# Tuning a nanobody against a HicA family toxin

Target, a gammaproteobacterial HicA family toxin of a type II toxin-antitoxin system: MNAKLDIQKTIEQLQQRKTNLCCEEVKSLLQSLGFEVRDGNRGGHKIFVHRGLPSFLSSSFNCGHGKNPEIKPAYIGKIIQVLKQYHDELEAYLEKTS

Starting nanobody: QVQLQESGGGLVQPGGSLRLSCAASGDDFEDYNVGWYRQAPGHQRELVAVKNVVDIARYTESVKGRFTISRDNARKMVYLQMNSLKPEDTAVYYCNALDLFMGDDDGPYDNYWGQGTQVTVSS

Predicted starting complex, target first:
């Protein structure tokens, strides 16, 4: 119920597990914050968007090949920066929709 | 690889309207953020409008409510509807496509640009 705490917990999970996160885990974490994740046309590529963040347009990550592959740490770092950069808008969104 | 070609520019009176078109060729158009930028003489190229693949659009403040960006993935087209045109809108307008995916390293995203189409709003 506390949007600020939910965002902070997600950032902490990403930071703690940076080298051990699989594609479906990252997708689930993003979806829990209201992001939509879609497949790109190129294999392994994922695009994520958020309809409730006025300033955010889109970003991406790559899943490797195979079933539920691990994500390269550089992409986890990129995702963390999105969550930090748009934190206030995301918090406002989550409070409105709870 | 994407190639872009703009059309629809021209001379128009203040308060008039124009519709710019951008034809894209190449693969994976559906995965790109698309946009329009403009450059007036002596100025840097500035953002006008951008649109992602799920219809989220952003506009620079000076064009909000007057300009509308749209895309048609089936026809590989990007459009800019410009209404209530002002002399300050005079510029070369460029279509843009941004590939959001990096190669095997953290290099910059690839930007693709058209050659531009001139819009002149004269009193």
């Amino acid at each position: 119920m506390n949007a600020k705490l939910d965002i902070q917990k997600t950032i902490e999970q990403l930071q703690q597990r940076k080298t051990n996160l699989c594609c479906e885990e990252v997708k689930s974490l993003l979806q829990s914050l209201g992001f939509e994740v879609r497949d790109g046309n190129r294999g392994g590529h994922k695009i994520f968007v958020h309809r409730g963040l006025p300033s955010f347009l889109s970003s991406s990550f790559n899943c490797g090949h195979g079933k539920n592959p691990e994500i390269k740490p550089a992409y986890i770092g990129k995702i963390i920066q999105v969550l930090k950069q748009y934190h206030d808008e995301l918090e406002a969104y989550l409070e409105k929709t709870s | 690889q994407v190639q872009l070609q703009e059309s629809g520019g021209g001379l128009v009176q203040p308060g008039g309207s124009l519709r710019l078109s951008c034809a894209a060729s190449g693969d994976d158009f559906e995965d790109y953020n698309v946009g329009w930028y403009r450059q007036a003489p002596g100025h840097q190229r500035e953002l006008v409008a951008v649109k992602n693949v799920v219809d989220i659009a952003r506009y620079t403040e000076s064009v909000k409510g007057r300009f509308t960006i749209s895309r048609d993935n089936a026809r590989k087209m990007v459009y800019l509807q410009m209404n209530s045109l002002k002399p300050e809108d005079t510029a070369v307008y460029y279509c843009n496509a941004l590939d959001l995916f990096m190669g095997d390293d953290d290099g910059p995203y690839d930007n693709y640009w058209g050659q531009g189409t001139q819009v002149t709003v004269s009193s």

The site spans target strands carrying R38, H45, I47, V49 and S59 to N62, loops carrying N41, R42, P54, L57 and S58, and a helix bearing Y75 and K78. The binder's CDR1 meets the target around R38 to R42, CDR2 lies against target V49 to L57, and CDR3 reaches from target R42 to the helix. Residues are numbered sequentially along each chain, not by an antibody scheme.

However believable, all structures and binding effects here are computed, not measured. Each variant makes replacements in the binder and is compared with the working design, the best one so far.

## N52Y/Y109W

Q: Binder N52 in CDR2 rests on target L57 and hydrogen-bonds to its backbone, while Y109 in CDR3 grazes target S59, S60 and K78. How do larger aromatics fare?

A: The pair is predicted to be damaging and is dropped. No reliable binding arrangement emerges. Tyrosine may crowd the spot where asparagine meets the backbone, but either replacement could be responsible.

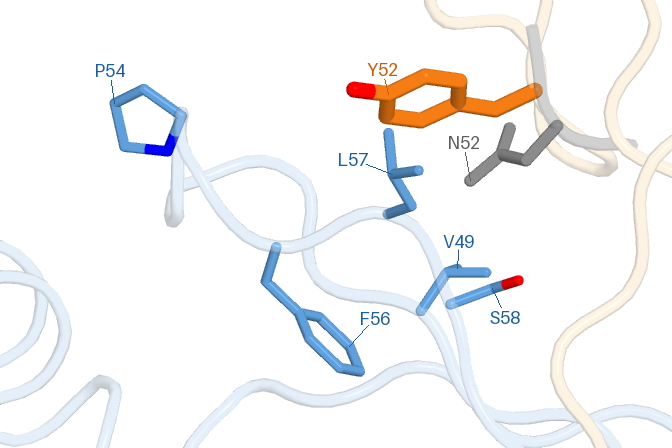
N52Y near target L57 and S58, with the old side chain gray, the new one orange and target residues blue. In every panel, a dashed line is a polar contact in that particular model; the discussion ignores those that don't recur across predictions.

## M102P

Q: Binder M102 in CDR3 only brushes target Y75 and K78. What does proline do here?

A: M102P is predicted to be beneficial and enters the working design. Proline makes no lasting contact itself, but binder L100 now meets target I47, and binder D105 gains a salt bridge to target K72 and packing against Y75. Proline restricts the backbone, which may hold the loop in a useful shape.

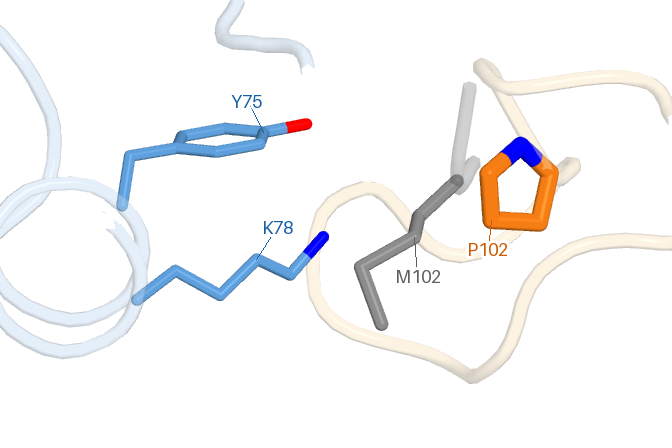
M102P beside target Y75 and K78.

## F101N/D105V

Q: In CDR3, binder F101 lies against target H45, K46, I47 and S60. Binder D105 pairs with target K72 and contacts Y75. What follows from asparagine and valine?

A: This variant is predicted to be deleterious and is set aside. N101 keeps only target H45, V105 keeps only packing on target Y75, and binder D106 leaves target A74. Losing the ring, the salt bridge or both could explain it.

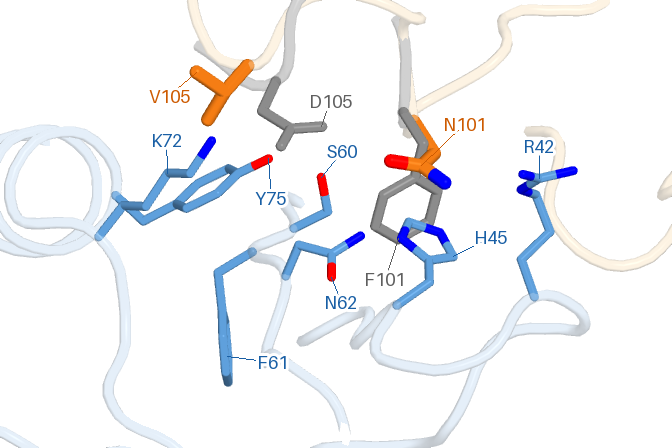
F101N/D105V with target H45, S60, K72 and Y75.

## F101S

Q: What if binder F101, with its ring against target H45, K46, I47 and S60, alone becomes serine?

A: The change is predicted to be damaging, so phenylalanine stays. Serine touches target H45 and bonds through its backbone to target R42. Binder D28 gains target N41, while binder V53 loses target I47. These new contacts apparently cannot replace a broad aromatic surface.

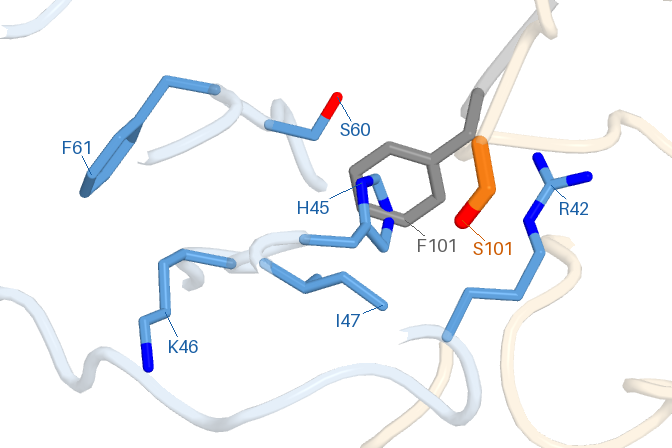
F101S among target R42, H45, I47 and S60.

## V54W/G107H

Q: Binder V54 in CDR2 sits on target V49, and G107 in CDR3 skims target K78. What happens when both grow?

A: Together they are predicted to be deleterious, and neither is kept. Tryptophan covers target R38, I47 and V49, and binder D55 pairs with target R51, but histidine finds no stable partner. Binder D31 and V53 both lose target R38, so the indole may displace useful neighbors, though histidine could also contribute.

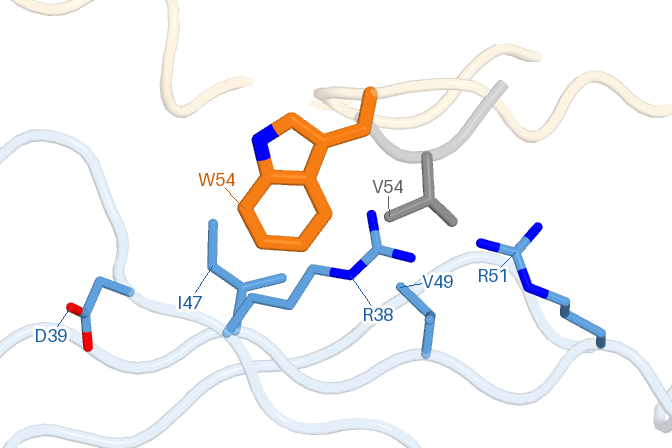
V54W near target R38, I47, V49 and R51.

## L100F/D105S

Q: Binder L100 in CDR3 leans on target I47 and bonds through its backbone to target S60. Binder D105 engages target K72 and Y75. How do phenylalanine and serine compare?

A: They are predicted to be damaging and are discarded. The complex has no trustworthy model. A ring might fit poorly against the strands, and serine cannot form a salt bridge, but these effects are not separated.

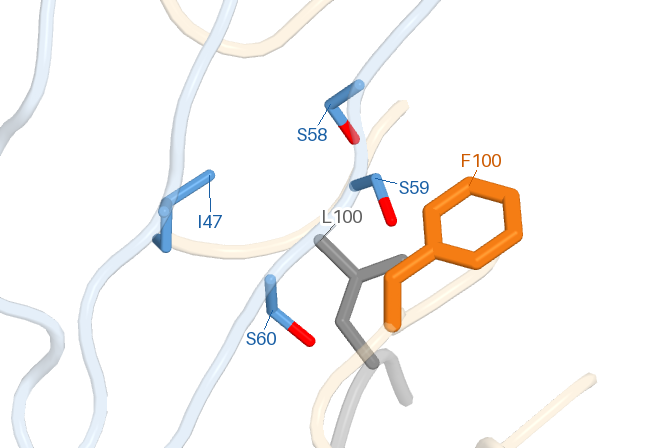
L100F beside target I47 and S58 to S60.

## R58V

Q: Binder R58 in CDR2 lies against target P54 and hydrogen-bonds to its backbone. What is the effect of valine?

A: Valine is predicted to be deleterious, and arginine remains. V58 touches target L57 instead, while binder N33 loses that residue. This short, branched side chain probably reaches too little of the target loop to make up for the lost contacts.

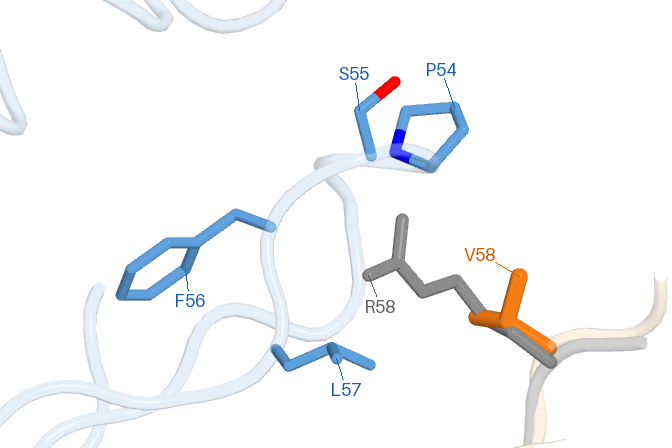
R58V by target P54 to L57.

## Y109K

Q: Binder Y109 now hydrogen-bonds to target S59. How does lysine behave in its place?

A: Y109K is predicted to be severely damaging and is rejected. No dependable placement is found. Lysine removes the ring and hydroxyl and would bring positive charge near target K78, a plausible source of repulsion.

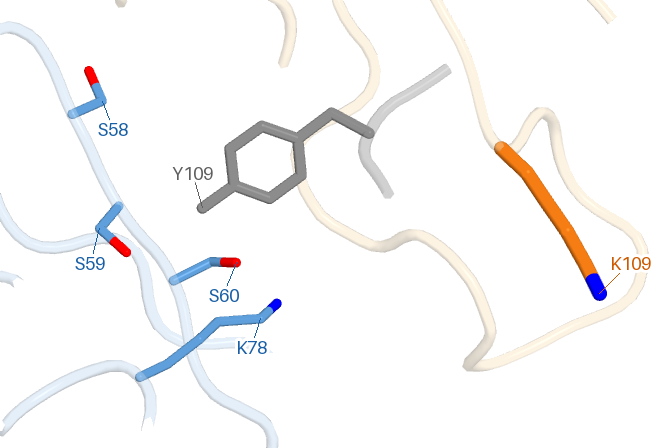
Y109K laid onto the earlier design's pose, near target S59, S60 and K78.

## D99N

Q: Binder D99 in CDR3 forms a salt bridge with target R42. What comes of swapping the acid for its amide?

A: The replacement is predicted to be advantageous and is carried forward. N99 holds no persistent contact. At target R38, binder V54 gains packing while binder D31 loses its salt bridge. These contacts do not explain the gain.

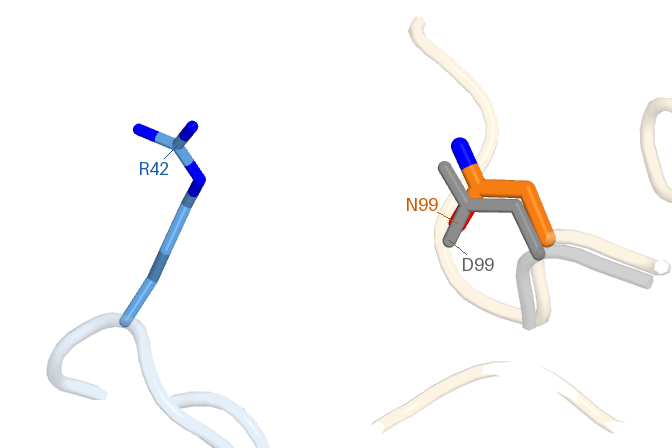
D99N next to target R42.

## F101Y

Q: Binder F101 still contacts target H45, K46, I47 and S60. What difference does a hydroxyl make?

A: Here tyrosine is predicted to be strongly deleterious and is not adopted. It lies against target R42 and H45, giving up K46, I47 and S60. Binder D31 regains its bridge to target R38, but binder V53 and V54 lose packing. In this sequence, the hydroxyl seems to move the ring at a net cost.

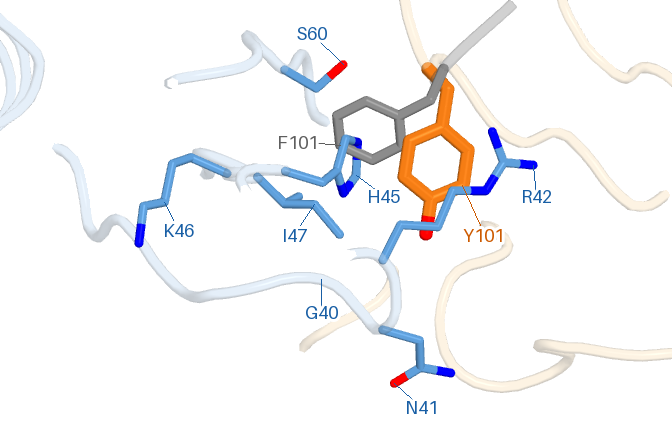
F101Y among target R42, H45, K46, I47 and S60.

## N52L/R58F

Q: Binder N52 bonds to the backbone of target L57, and binder R58 to that of target L53, P54 and F56. What if both become hydrophobic?

A: The combination is predicted to be severely damaging, leaving the working design unchanged. It yields no convincing complex. Neither new side chain can hydrogen-bond, so CDR2 may lose its hold on the loop, although individual blame cannot be assigned.

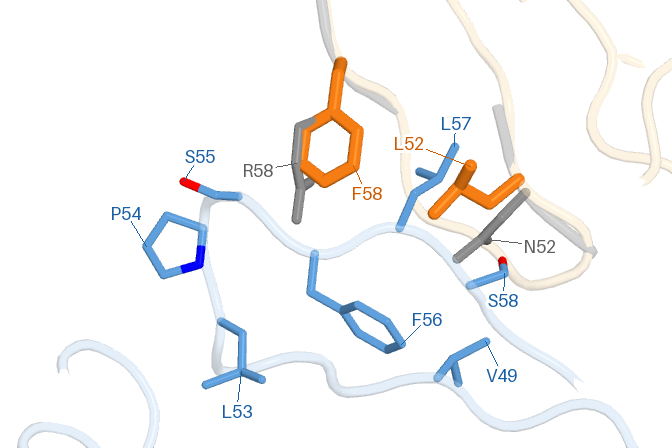
N52L/R58F laid onto the earlier design's pose, beside target L53 to S58.

## N33D/D104E

Q: Binder N33 in CDR1 touches target L57 and hydrogen-bonds to target S58, while D104 in CDR3 has no regular partner. How do aspartate and glutamate fare?

A: This pair is predicted to be beneficial, and both join the working design. D33 keeps the S58 bond without the L57 packing, E104 remains unpartnered, and binder V54 leaves target R38. Added negative charge may suit this basic site, but the contacts give no clear explanation.

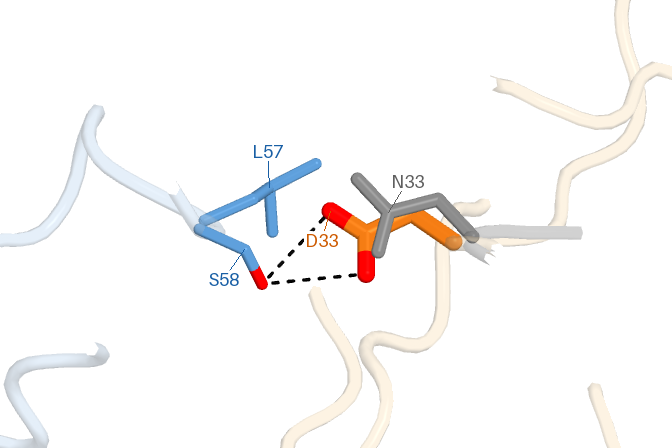
N33D with target L57 and S58.

## N99D/F101Y

Q: Binder N99 lacks a stable contact, and F101 rests on target H45, K46, I47 and S60. What happens when aspartate returns alongside tyrosine?

A: The two are predicted to be advantageous and are retained. D99 again pairs with target R42, and Y101 lies against target R42, H45 and N62. Binder D31 and L100 gain target H45, and binder P102 gains target S60, though binder D105 lets go of target Y75.

Earlier, N99 was favored over aspartate and tyrosine alone fared very poorly. Perhaps D99 positions target R42 to receive the ring, but the intervening N33D/D104E could also matter.

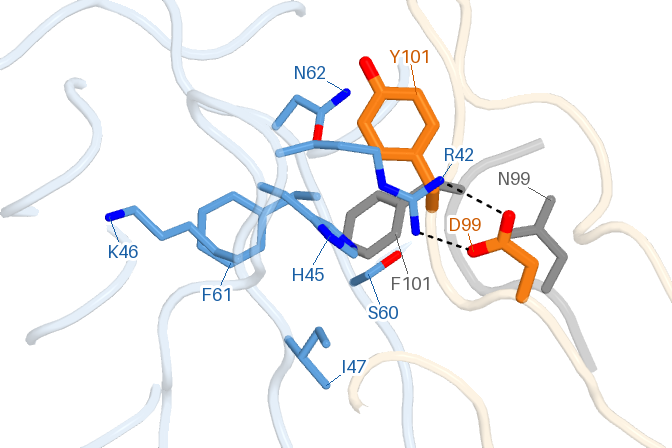
N99D/F101Y with target R42, H45 and N62.

## V54A/Y109R

Q: Binder V54 contacts target V49 and R51, and binder Y109 hydrogen-bonds to target S59, S60 and K78. What do alanine and arginine bring?

A: They are predicted to be deleterious and go no further. Alanine keeps only target V49, while arginine loses tyrosine's bonds and sits close to the like-charged target K78. That echoes Y109K, although reduced CDR2 packing may share the cost.

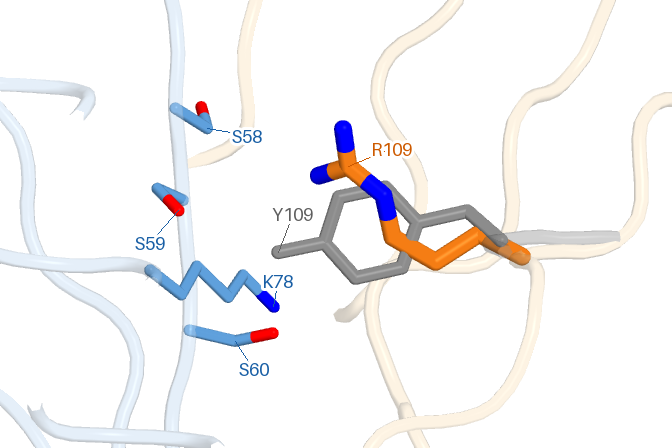
Y109R near target S59, S60 and K78.

## D28F

Q: Binder D28 in CDR1 lies against target R42 and forms a salt bridge with it. How does phenylalanine compare?

A: D28F is predicted to be neutral, so aspartate stays. The ring rests on target N41 and R42, and binder D31 picks up a salt bridge to R42. Packing and a substitute charge partner probably offset the loss.

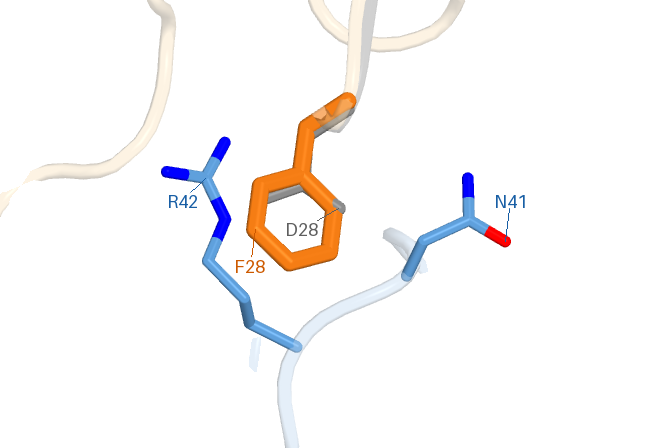
D28F beside target N41 and R42.

## V54I

Q: Binder V54 sits against target V49 and R51. What does the extra carbon of isoleucine change?

A: Isoleucine is predicted to be tolerated, with no clear gain, and valine remains. It touches the same residues, suggesting that either modest hydrophobic side chain fills this spot.

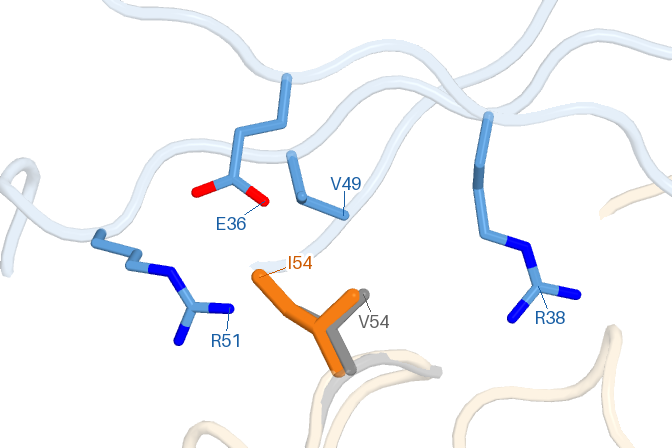
V54I by target V49 and R51.

## R58K

Q: Binder R58 bonds to the backbone of target L53, P54 and F56 and rests on target P54 and L57. What about lysine?

A: The swap is predicted to be neutral and is not taken up. Lysine preserves the backbone bonds and the L57 contact, which binder D33 now shares. Another long hydrogen-bond donor appears to do much the same job.

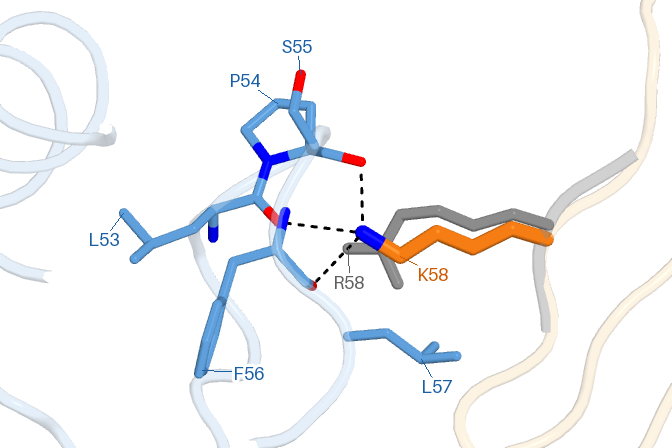
R58K along target L53 to L57.

## D33T/V53H

Q: Binder D33 hydrogen-bonds to target S58, and V53 in CDR2 lies on target R38 and I47. What results from threonine and histidine?

A: This variant is predicted to be strongly damaging and is abandoned. Threonine trades the S58 bond for packing on target L57, and histidine keeps only target I47. Binder E30, V54 and R58 also lose contacts. Lost charge or an awkward ring near target R38 could each disturb the fit.

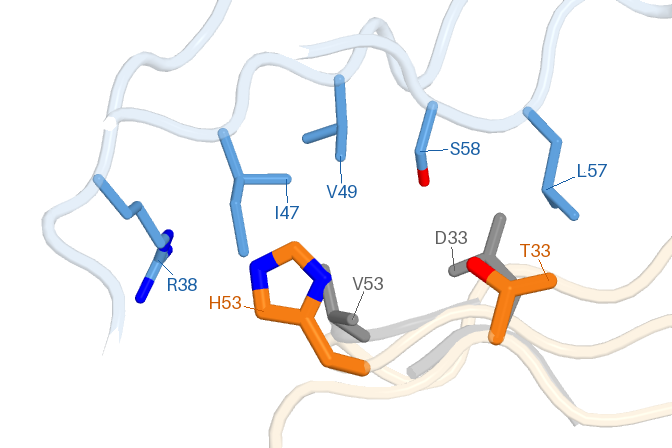
D33T/V53H with target R38, I47, L57 and S58.

## R58L/P108S

Q: Binder R58 holds the target backbone at L53, P54 and F56, while P108 in CDR3 makes no consistent contact. How do leucine and serine fare?

A: The pair is predicted to be beneficial and becomes the working design. Leucine gives up the backbone bonds and nestles against target S55 and L57, while serine has no steady partner. Binder N52 gains a bond to target S58 and binder G107 one to target K78, although binder G103 loses its bonds to target N62 and Y75. Leucine may cover the loop better than valine did, or serine may let CDR3 settle; neither is isolated.

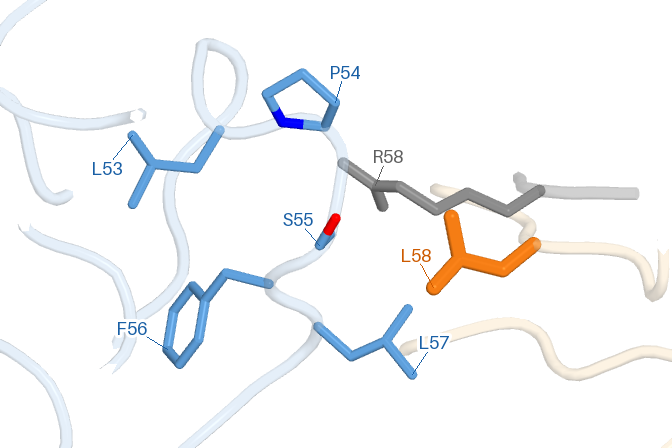
R58L along target P54, S55 and L57.

## The resulting design

This last variant is the best overall. It carries N33D/R58L/F101Y/M102P/D104E/P108S, with D99 restored. It is predicted to bind far better than the start, through a confidently modelled interface in which binder E104 now pairs with target K72.

Final nanobody: QVQLQESGGGLVQPGGSLRLSCAASGDDFEDYDVGWYRQAPGHQRELVAVKNVVDIALYTESVKGRFTISRDNARKMVYLQMNSLKPEDTAVYYCNALDLYPGEDDGSYDNYWGQGTQVTVSS

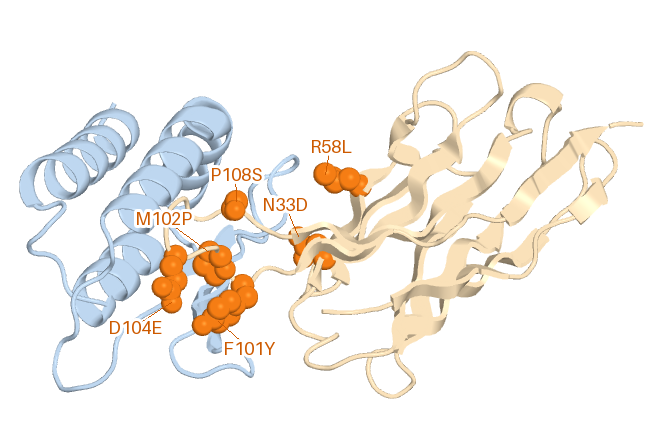
The whole final complex, with the target pale blue, the binder pale orange and side chains that differ from the start as orange spheres.

## What this target wants

The predictions favor acidic binder residues facing the target's basic ones: D31 at target R38, D28 and D99 at target R42, and E104 at target K72. Not every salt bridge is essential, since position 28 accepts phenylalanine and the preference at 99 depends on the surrounding sequence.

Along target V49 to S58, they favor polar D33 and N52 for hydrogen bonds, with modest hydrophobic side chains for packing: valine at binder 53, and valine or isoleucine at 54. Binder 58 works with arginine or lysine reaching the backbone, or with leucine, seen only alongside S108.

In CDR3, they favor L100 against the strands, an aromatic at 101 against target H45, proline at 102, and Y109 bonding to target S59 and S60. Tyrosine at 101 is favored only in the background containing D33, D99 and E104.

The predictions argue against positive charge at binder 109, small polar residues at 101 and valine at 58. Bulky rings at binder 52, 53, 54, 58 or 100 also call for caution, though each was seen only with a second replacement.